# Shaping a nanobody interface against FliT

The target is the flagellar protein FliT from Planococcus. The site is largely helical, with hydrophobic side chains set among charged ones, many of them acidic. The binder is a nanobody of 124 residues that meets this surface with its three loops, CDR1, CDR2 and CDR3, and with part of its framework.

Target sequence: MNDGMIAYLLKSEVAKLGEEQRQLYRFIIELEDALAEQADTVEEFRRLLVLHSPFEQAAYCFNRSLKEIATMMQQIEAELGDKIEARRERAKWLDYTDRFAGEAGQEDKQLFLFISE

Starting binder sequence: EVQLVESGGGVVQPGGSLRLSCAASGFQYSDNFSPWYRQAAGIERELIASIRSGISIYYADSVKGRFTISRDNSENTMYLQMNSLRAEDTGLYYCVKLVILIDESDSADGELHWGQGTLVTVSS

The two are predicted to dock like this:
């Protein structure tokens, strides 16, 4: 499965989270992404992450302890991982079917079907 | 105790393939940014690939199209599939994890953990 498909599945499953879970996940990931984009090395990324501390910012914004934030993120990511893996396996099945069923002469045409839900 | 275990290295002929694994344990949370580095003798470590939340976000030009980073159902295991290997790919391959530590003062810190590396040798 390509990265575009996985990005779509992730976005889809994030949208299905409960309100606080979704807001927390997006808050943390968007801040981490911004820091990673600034960093040229993993050492610089570690420095930026410690300096800006997305978990501490989230604890303040969501009025929760750092332990609560960490536990919530662990649970959210486990749920997302499970849901994405299940949908990824179904998407692989459809891709294999197209590959073996063969629409002759249409290699430029990709028949990826997302089985949503 | 945080543990990172790389495996899958070995000796292979040019054009061959290897699949590296990085199994991580001993922490509650790390960020979802997971890089692979390699180091040839006498050269600084080079970032070659990274993945975030199951989506590959970077490949060095020297490995694009030949290497694929992925993560499986186990959130603590990451893979690097290496195809069409060349002599210049020889080196020690490391995974790295940034572990989030929460101390007694409810304060967060980040700690980098490096594996011991797995050796890849590409020679005829």

Residues are numbered sequentially along each chain, without an antibody numbering scheme, and all edits are in the binder. The structures are computed rather than measured, so every effect on binding is a prediction. Each variant is made from the best design so far and compared with it, and its edits are carried forward only if it ranks higher.

## CDR3 and the middle of the target chain

With A to D at position 108 applied, binding to the target is predicted to be greatly reduced. Binder A108 makes a backbone hydrogen bond to target E56, whereas the variant cannot be placed reliably on the target. Repulsion between the new aspartate and E56 is a plausible cause.

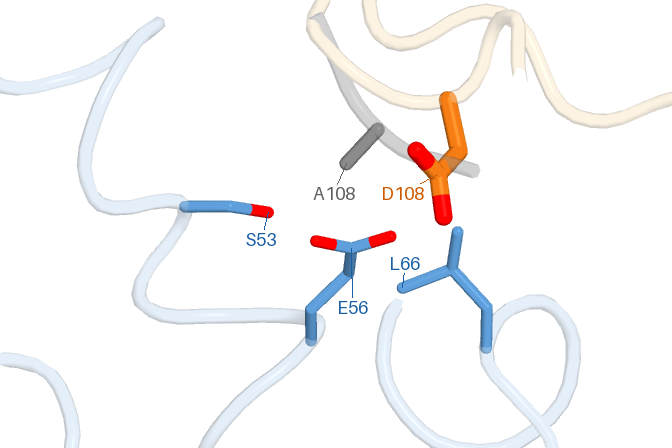
A to D at position 108 beside target S53, E56 and L66, with the old side chain gray, the new one orange and the target's residues blue. The close-ups each come from a single predicted structure, whose polar contacts are dashed; the text counts only contacts that most of the models share.

The variant with I to L at position 102 looks, in the model, like a far worse binder than the best design so far. Binder I102 rests against target L66 and K67, and with leucine no dependable pose emerges. The two residues are isomers, so the position of the side-chain branch probably matters.

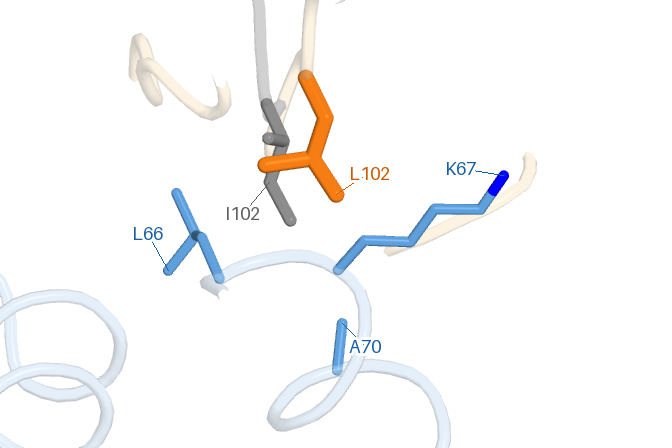
I to L at position 102, with target L66, K67 and A70.

Once G to V at position 110 and L to I at position 112 are introduced, the nanobody is predicted to bind more tightly. Binder V110 keeps the backbone hydrogen bond to target R46 and adds packing against R46, L49 and V50. Binder I112 meets target V42, E43 and R46, as leucine does. The valine's added nonpolar surface is an attractive explanation, but neither edit is tested alone. Both are carried forward.

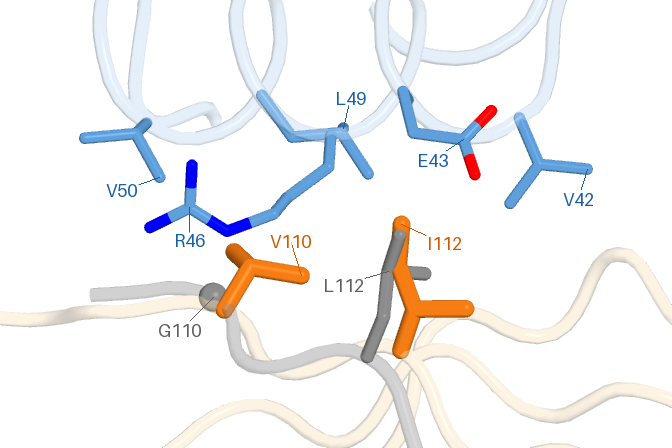
G to V at position 110 and L to I at position 112, with target V42, E43, R46, L49 and V50.

## CDR1 and the edges of the interface

For Y to I at position 29 with D to N at position 31, predicted affinity is severely compromised. Binder Y29 lies against target A70, while isoleucine finds no lasting partner. Binder D31 touches target F45 and L49 despite sitting near the negative E32, whereas asparagine only grazes target E77. The hydrogen bond from binder N32 to E77 also disappears. These losses apparently outweigh any relief of charge repulsion.

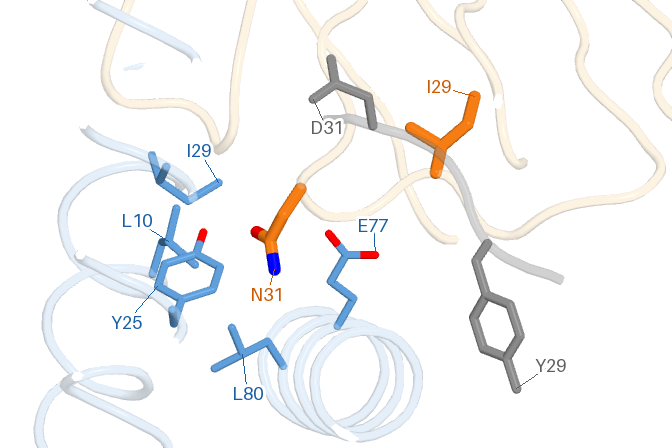
Y to I at position 29 and D to N at position 31, with the old binder laid onto the new pose near target L10, Y25, I29, E77 and L80.

When the edits are Y to S at position 29 and R to N at position 52, predicted binding worsens. Serine gives up the contact with target A70. Binder R52 lies against target I29 and D33 and forms a salt bridge with D33, while the shorter, neutral asparagine offers D33 only a hydrogen bond. New contacts from binder D72 to target R88 and from binder S74 to target E85 do not appear to compensate.

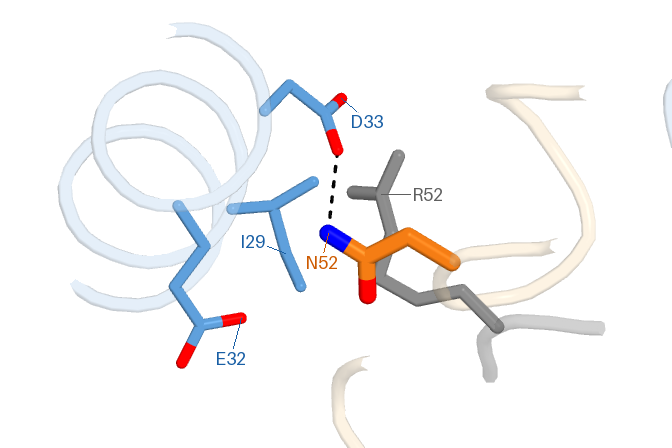
R to N at position 52, with target I29, E32 and D33.

Built from the best design so far, the variant with S to E at position 107 is predicted to be neither stronger nor weaker. Binder S107 skims target E56 and L66, and glutamate skims only L66. The backbone hydrogen bond from binder A108 to target E56 is lost, but so is the close approach of binder D31 to target E32. These effects may be small, or they may cancel.

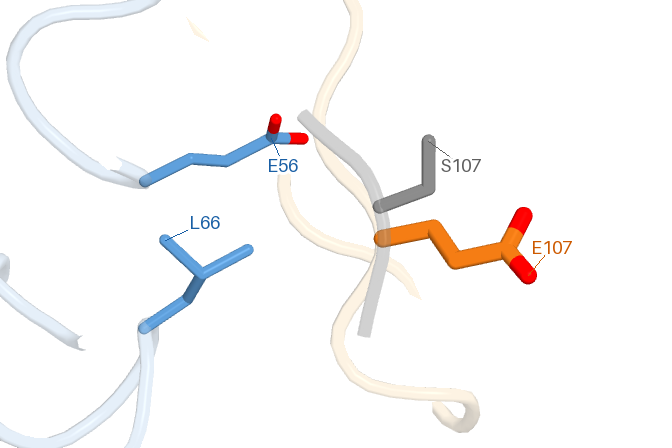
S to E at position 107, with target E56 and L66.

With Y to W at position 59 and D to K at position 103 applied, binding is expected to be maintained. Tryptophan touches target D3 more lightly than tyrosine does, and binder R52 gains a salt bridge to target E32. Position 103 hardly reaches target K67 with either charge, which may explain why the reversal is tolerated.

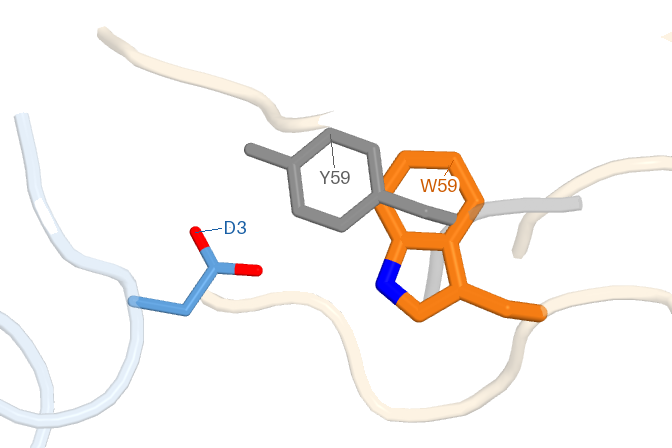
Y to W at position 59, with target D3.

The variant with Y to F at position 29 and I to L at position 112 looks like a much poorer binder in the prediction. Phenylalanine loses target A70, leucine loses target E43, and the nanobody shifts. Binder N32 no longer bonds to target E77, and binder L98 leaves target R46, although CDR2 gains contacts with target E32 and I6. Even conservative edits can rearrange an interface, though the pairing hides which is responsible.

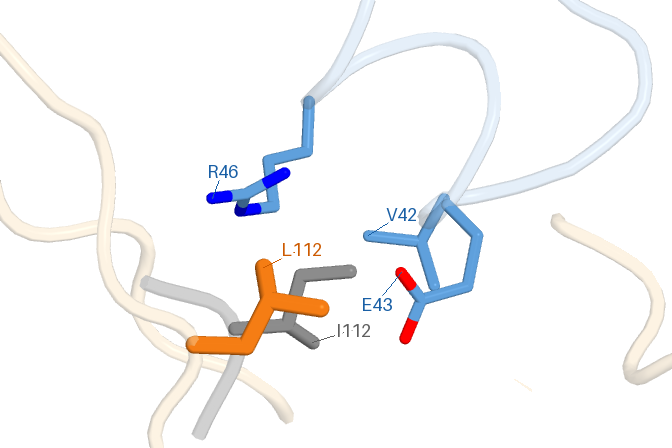
I to L at position 112, with target V42, E43 and R46.

Once Y to I at position 29 and I to L at position 112 are introduced, the nanobody becomes a far weaker binder in the model. Binder Y29 ordinarily contacts target A70, and binder I112 covers target V42, E43 and R46, but the variant gives no trustworthy pose for comparison. Every variant that replaces Y29 ranks lower, which suggests a need for tyrosine, although a second edit always accompanies the change.

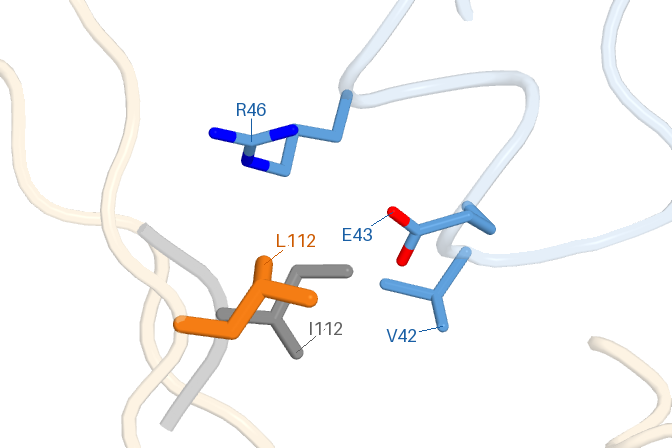
I to L at position 112, shown against target V42, E43 and R46.

## CDR2 and the charged contacts

For G to Y at position 54, predicted affinity is improved. Binder G54 scarcely reaches target I6, whereas tyrosine settles against both I6 and I84. This edit stands alone, so the gain belongs to it, probably because the ring covers hydrophobic surface that glycine leaves open. Y54 is carried forward alongside V110 and I112.

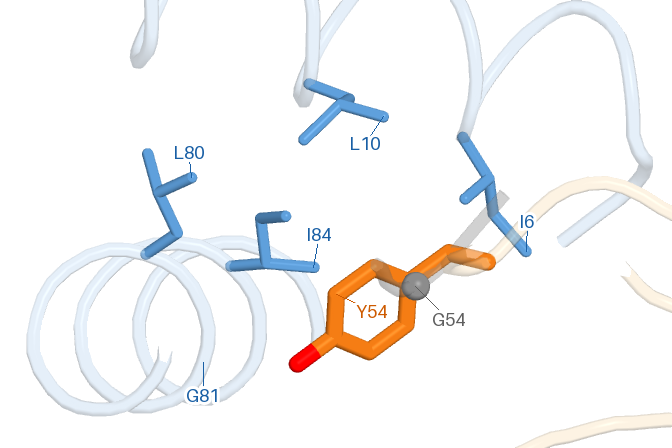
G to Y at position 54, with target I6, L10, L80, G81 and I84.

When the edits are R to L at position 52 and D to Y at position 106, computed binding worsens sharply. In the best design so far, binder R52 forms salt bridges with target E32 and D33. Binder D106 sits against target S65 and L66 and hydrogen-bonds to the backbone of L66 and K67. The variant has no reliable pose. Leucine cannot pair with the acids, and tyrosine may be too bulky for the aspartate's place, so either edit could be costly.

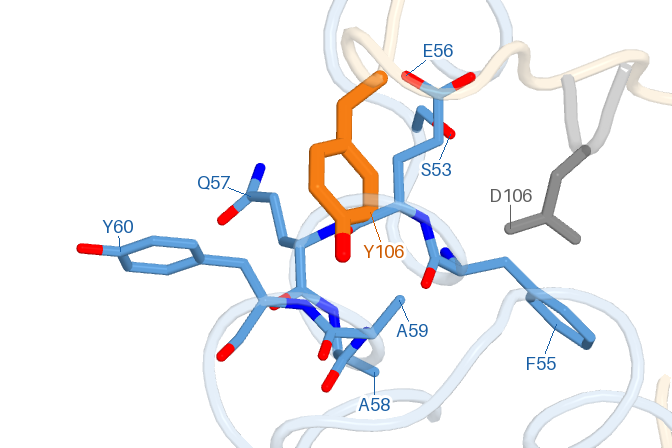
D to Y at position 106, with the variant laid onto the earlier design's pose near target S53 and F55 through Y60.

The variant with D to E at position 109, built from the best design so far, is modelled as binding about equally well. Binder D109 forms a salt bridge with target R46, while the longer glutamate holds no consistent contact. Elsewhere, binder I55 gains packing against target I6. The bridge may contribute little, or the new packing may offset its loss.

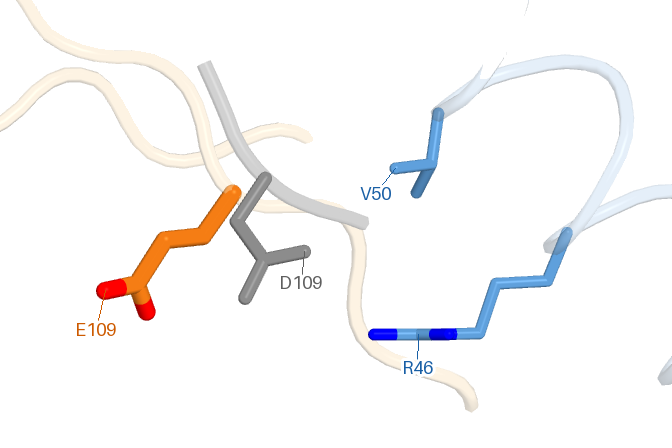
D to E at position 109, with target R46 and V50.

## The target's V42 and F45 patch and its surroundings

With Q to L at position 28 and I to E at position 112 applied, binding is expected to fall steeply. Binder Q28 rests on target A70, while leucine only brushes target Q74. Glutamate at 112 loses target V42 and brings a negative charge close to target E43. The pose moves: binder Y37 engages target V42, but contacts with target M73, F45 and D33 are lost. An acid replacing a hydrophobic residue beside E43 is a likely liability, though the edit at 28 may contribute.

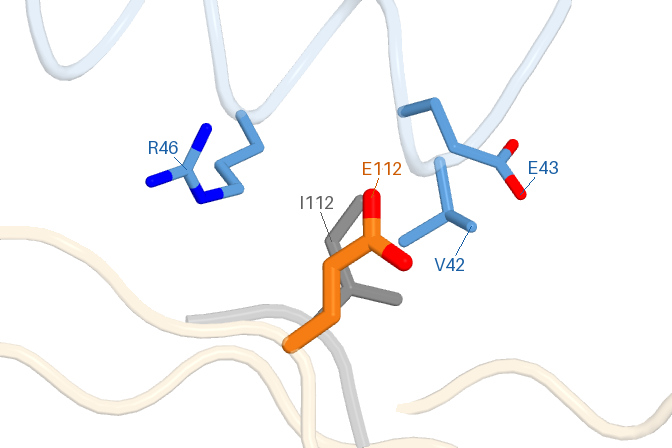
I to E at position 112, with target V42, E43 and R46.

The variant with R to I at position 52 and S to D at position 107 looks, as computed, like a far worse binder. Its placement is uncertain, so only the old contacts offer guidance. Isoleucine cannot reproduce the salt bridges from binder R52 to target E32 and D33. Binder S107 only grazes target L66, and its position tolerates glutamate, so suspicion falls more on the edit at 52, without proof.

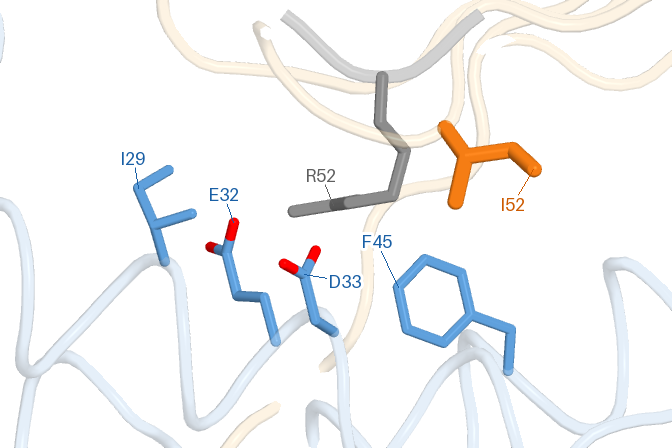
R to I at position 52, with the variant laid onto the earlier design's pose near target I29, E32, D33 and F45.

Once L to Q at position 98 is introduced, the nanobody is predicted to bind far more weakly. Binder L98 nestles against target V42, F45 and R46. Glutamine keeps F45 and reaches L49 but leaves V42 and R46, and new packing from binder Y37 onto V42 does not rescue the variant. A polar amide is probably a poor match for this largely nonpolar patch.

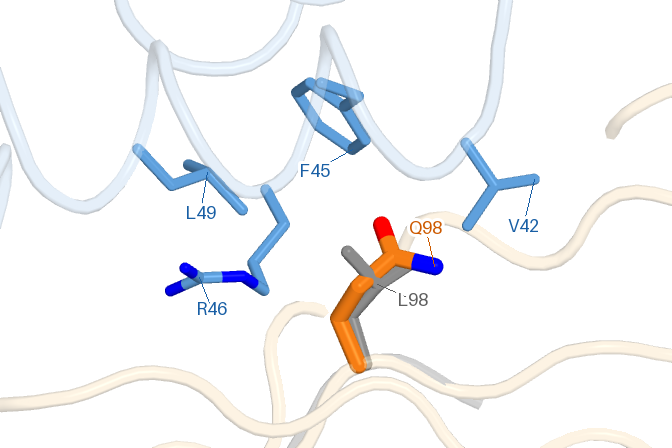
L to Q at position 98, with target V42, F45, R46 and L49.

For V to I at position 96, predicted affinity is essentially unaltered. Binder V96 just reaches target V42, and the larger isoleucine makes fuller contact. The contacts do not explain why this brings no benefit, and valine stays.

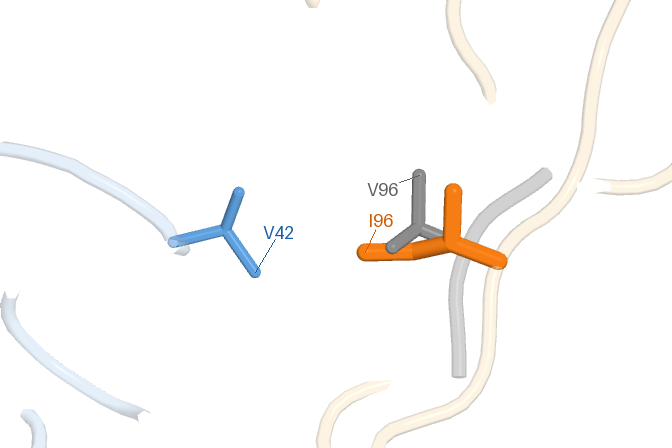
V to I at position 96, with target V42.

When the edits are L to G at position 98 and V to G at position 110, modelled binding worsens greatly. The original side chains together cover target V42, F45, R46, L49 and V50, and without them no convincing pose is found. Glycine removes that packing surface and may also make CDR3 more flexible.

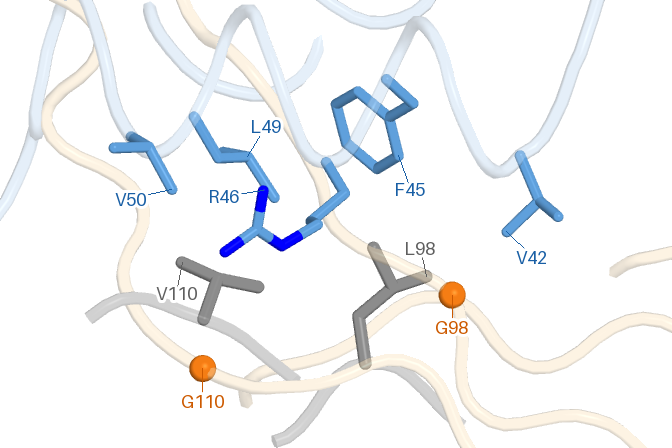
L to G at position 98 and V to G at position 110, with the variant laid onto the earlier design's pose near target V42, F45, R46, L49 and V50.

Built from the best design so far, the variant with D to P at position 31 and Y to F at position 54 is predicted to be the stronger binder. Proline keeps contact with target F45 and, though it leaves L49, lies against E32 without the aspartate's repelling charge. The ring at 54 exchanges target I6 and I84 for L10. Binder Q28 gains a hydrogen bond and packing with target Q74, and binder Y29 reaches target E77. Meanwhile, binder R52 loses its salt bridge to target D33, and binder S56 its hydrogen bond to target D3. Charge relief, a stiffer CDR1 and the ring's new seat may each help, but their shares cannot be separated. Both edits are kept.

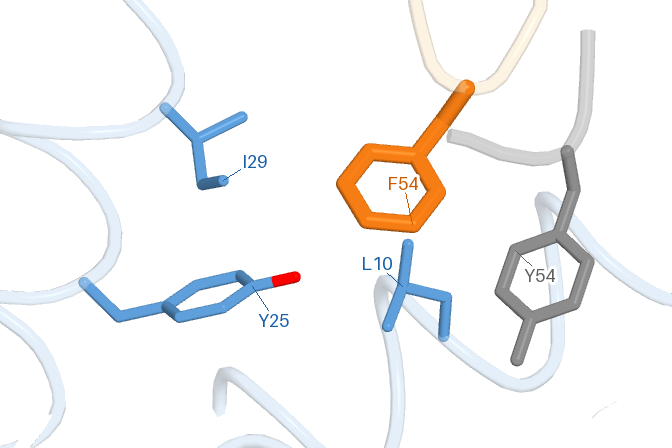
Y to F at position 54, with the old binder laid onto the new pose near target L10, Y25 and I29.

## The interface as a whole

The best design overall differs from the start by carrying P31, F54, V110 and I112. It ranks far above the start in predicted binding, and its interface is modelled with confidence.

Final binder sequence: EVQLVESGGGVVQPGGSLRLSCAASGFQYSPNFSPWYRQAAGIERELIASIRSFISIYYADSVKGRFTISRDNSENTMYLQMNSLRAEDTGLYYCVKLVILIDESDSADVEIHWGQGTLVTVSS

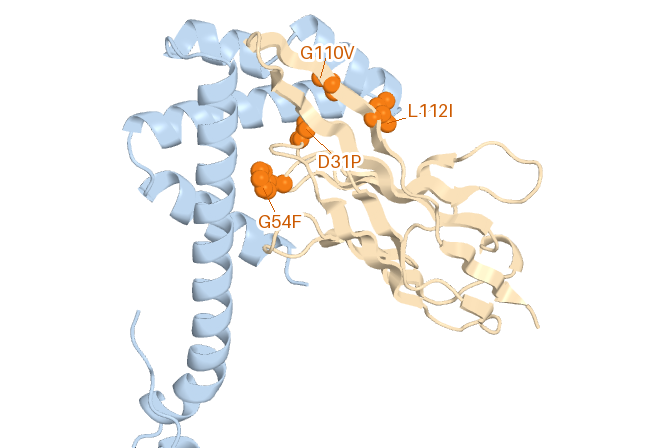
The whole final complex, with the target pale blue, the binder pale orange and the side chains that differ from the start as orange spheres.

The predictions favor a binder that covers the target surface from V42 to V50 with aliphatic side chains: leucine at 98, valine at 110 and isoleucine at 112. They also favor isoleucine at 102 against target L66 and K67, and an aromatic ring at 54 near target I6 and L10. Paired edits give more tentative support to tyrosine at 29, proline at 31, aspartate at 106 and arginine at 52. In the final model that arginine only lies against target E37, so its earlier salt bridges do not appear essential.

Binder positions 59, 96, 103, 107 and 109 each tolerate a substitution without predicted gain. The changes to avoid, by these predictions, are glutamine at 98, leucine at 102 and aspartate at 108 near target E56, and probably also an acid at 112 beside target E43, an aliphatic residue at 52, or glycine in place of the hydrophobic CDR3 contacts.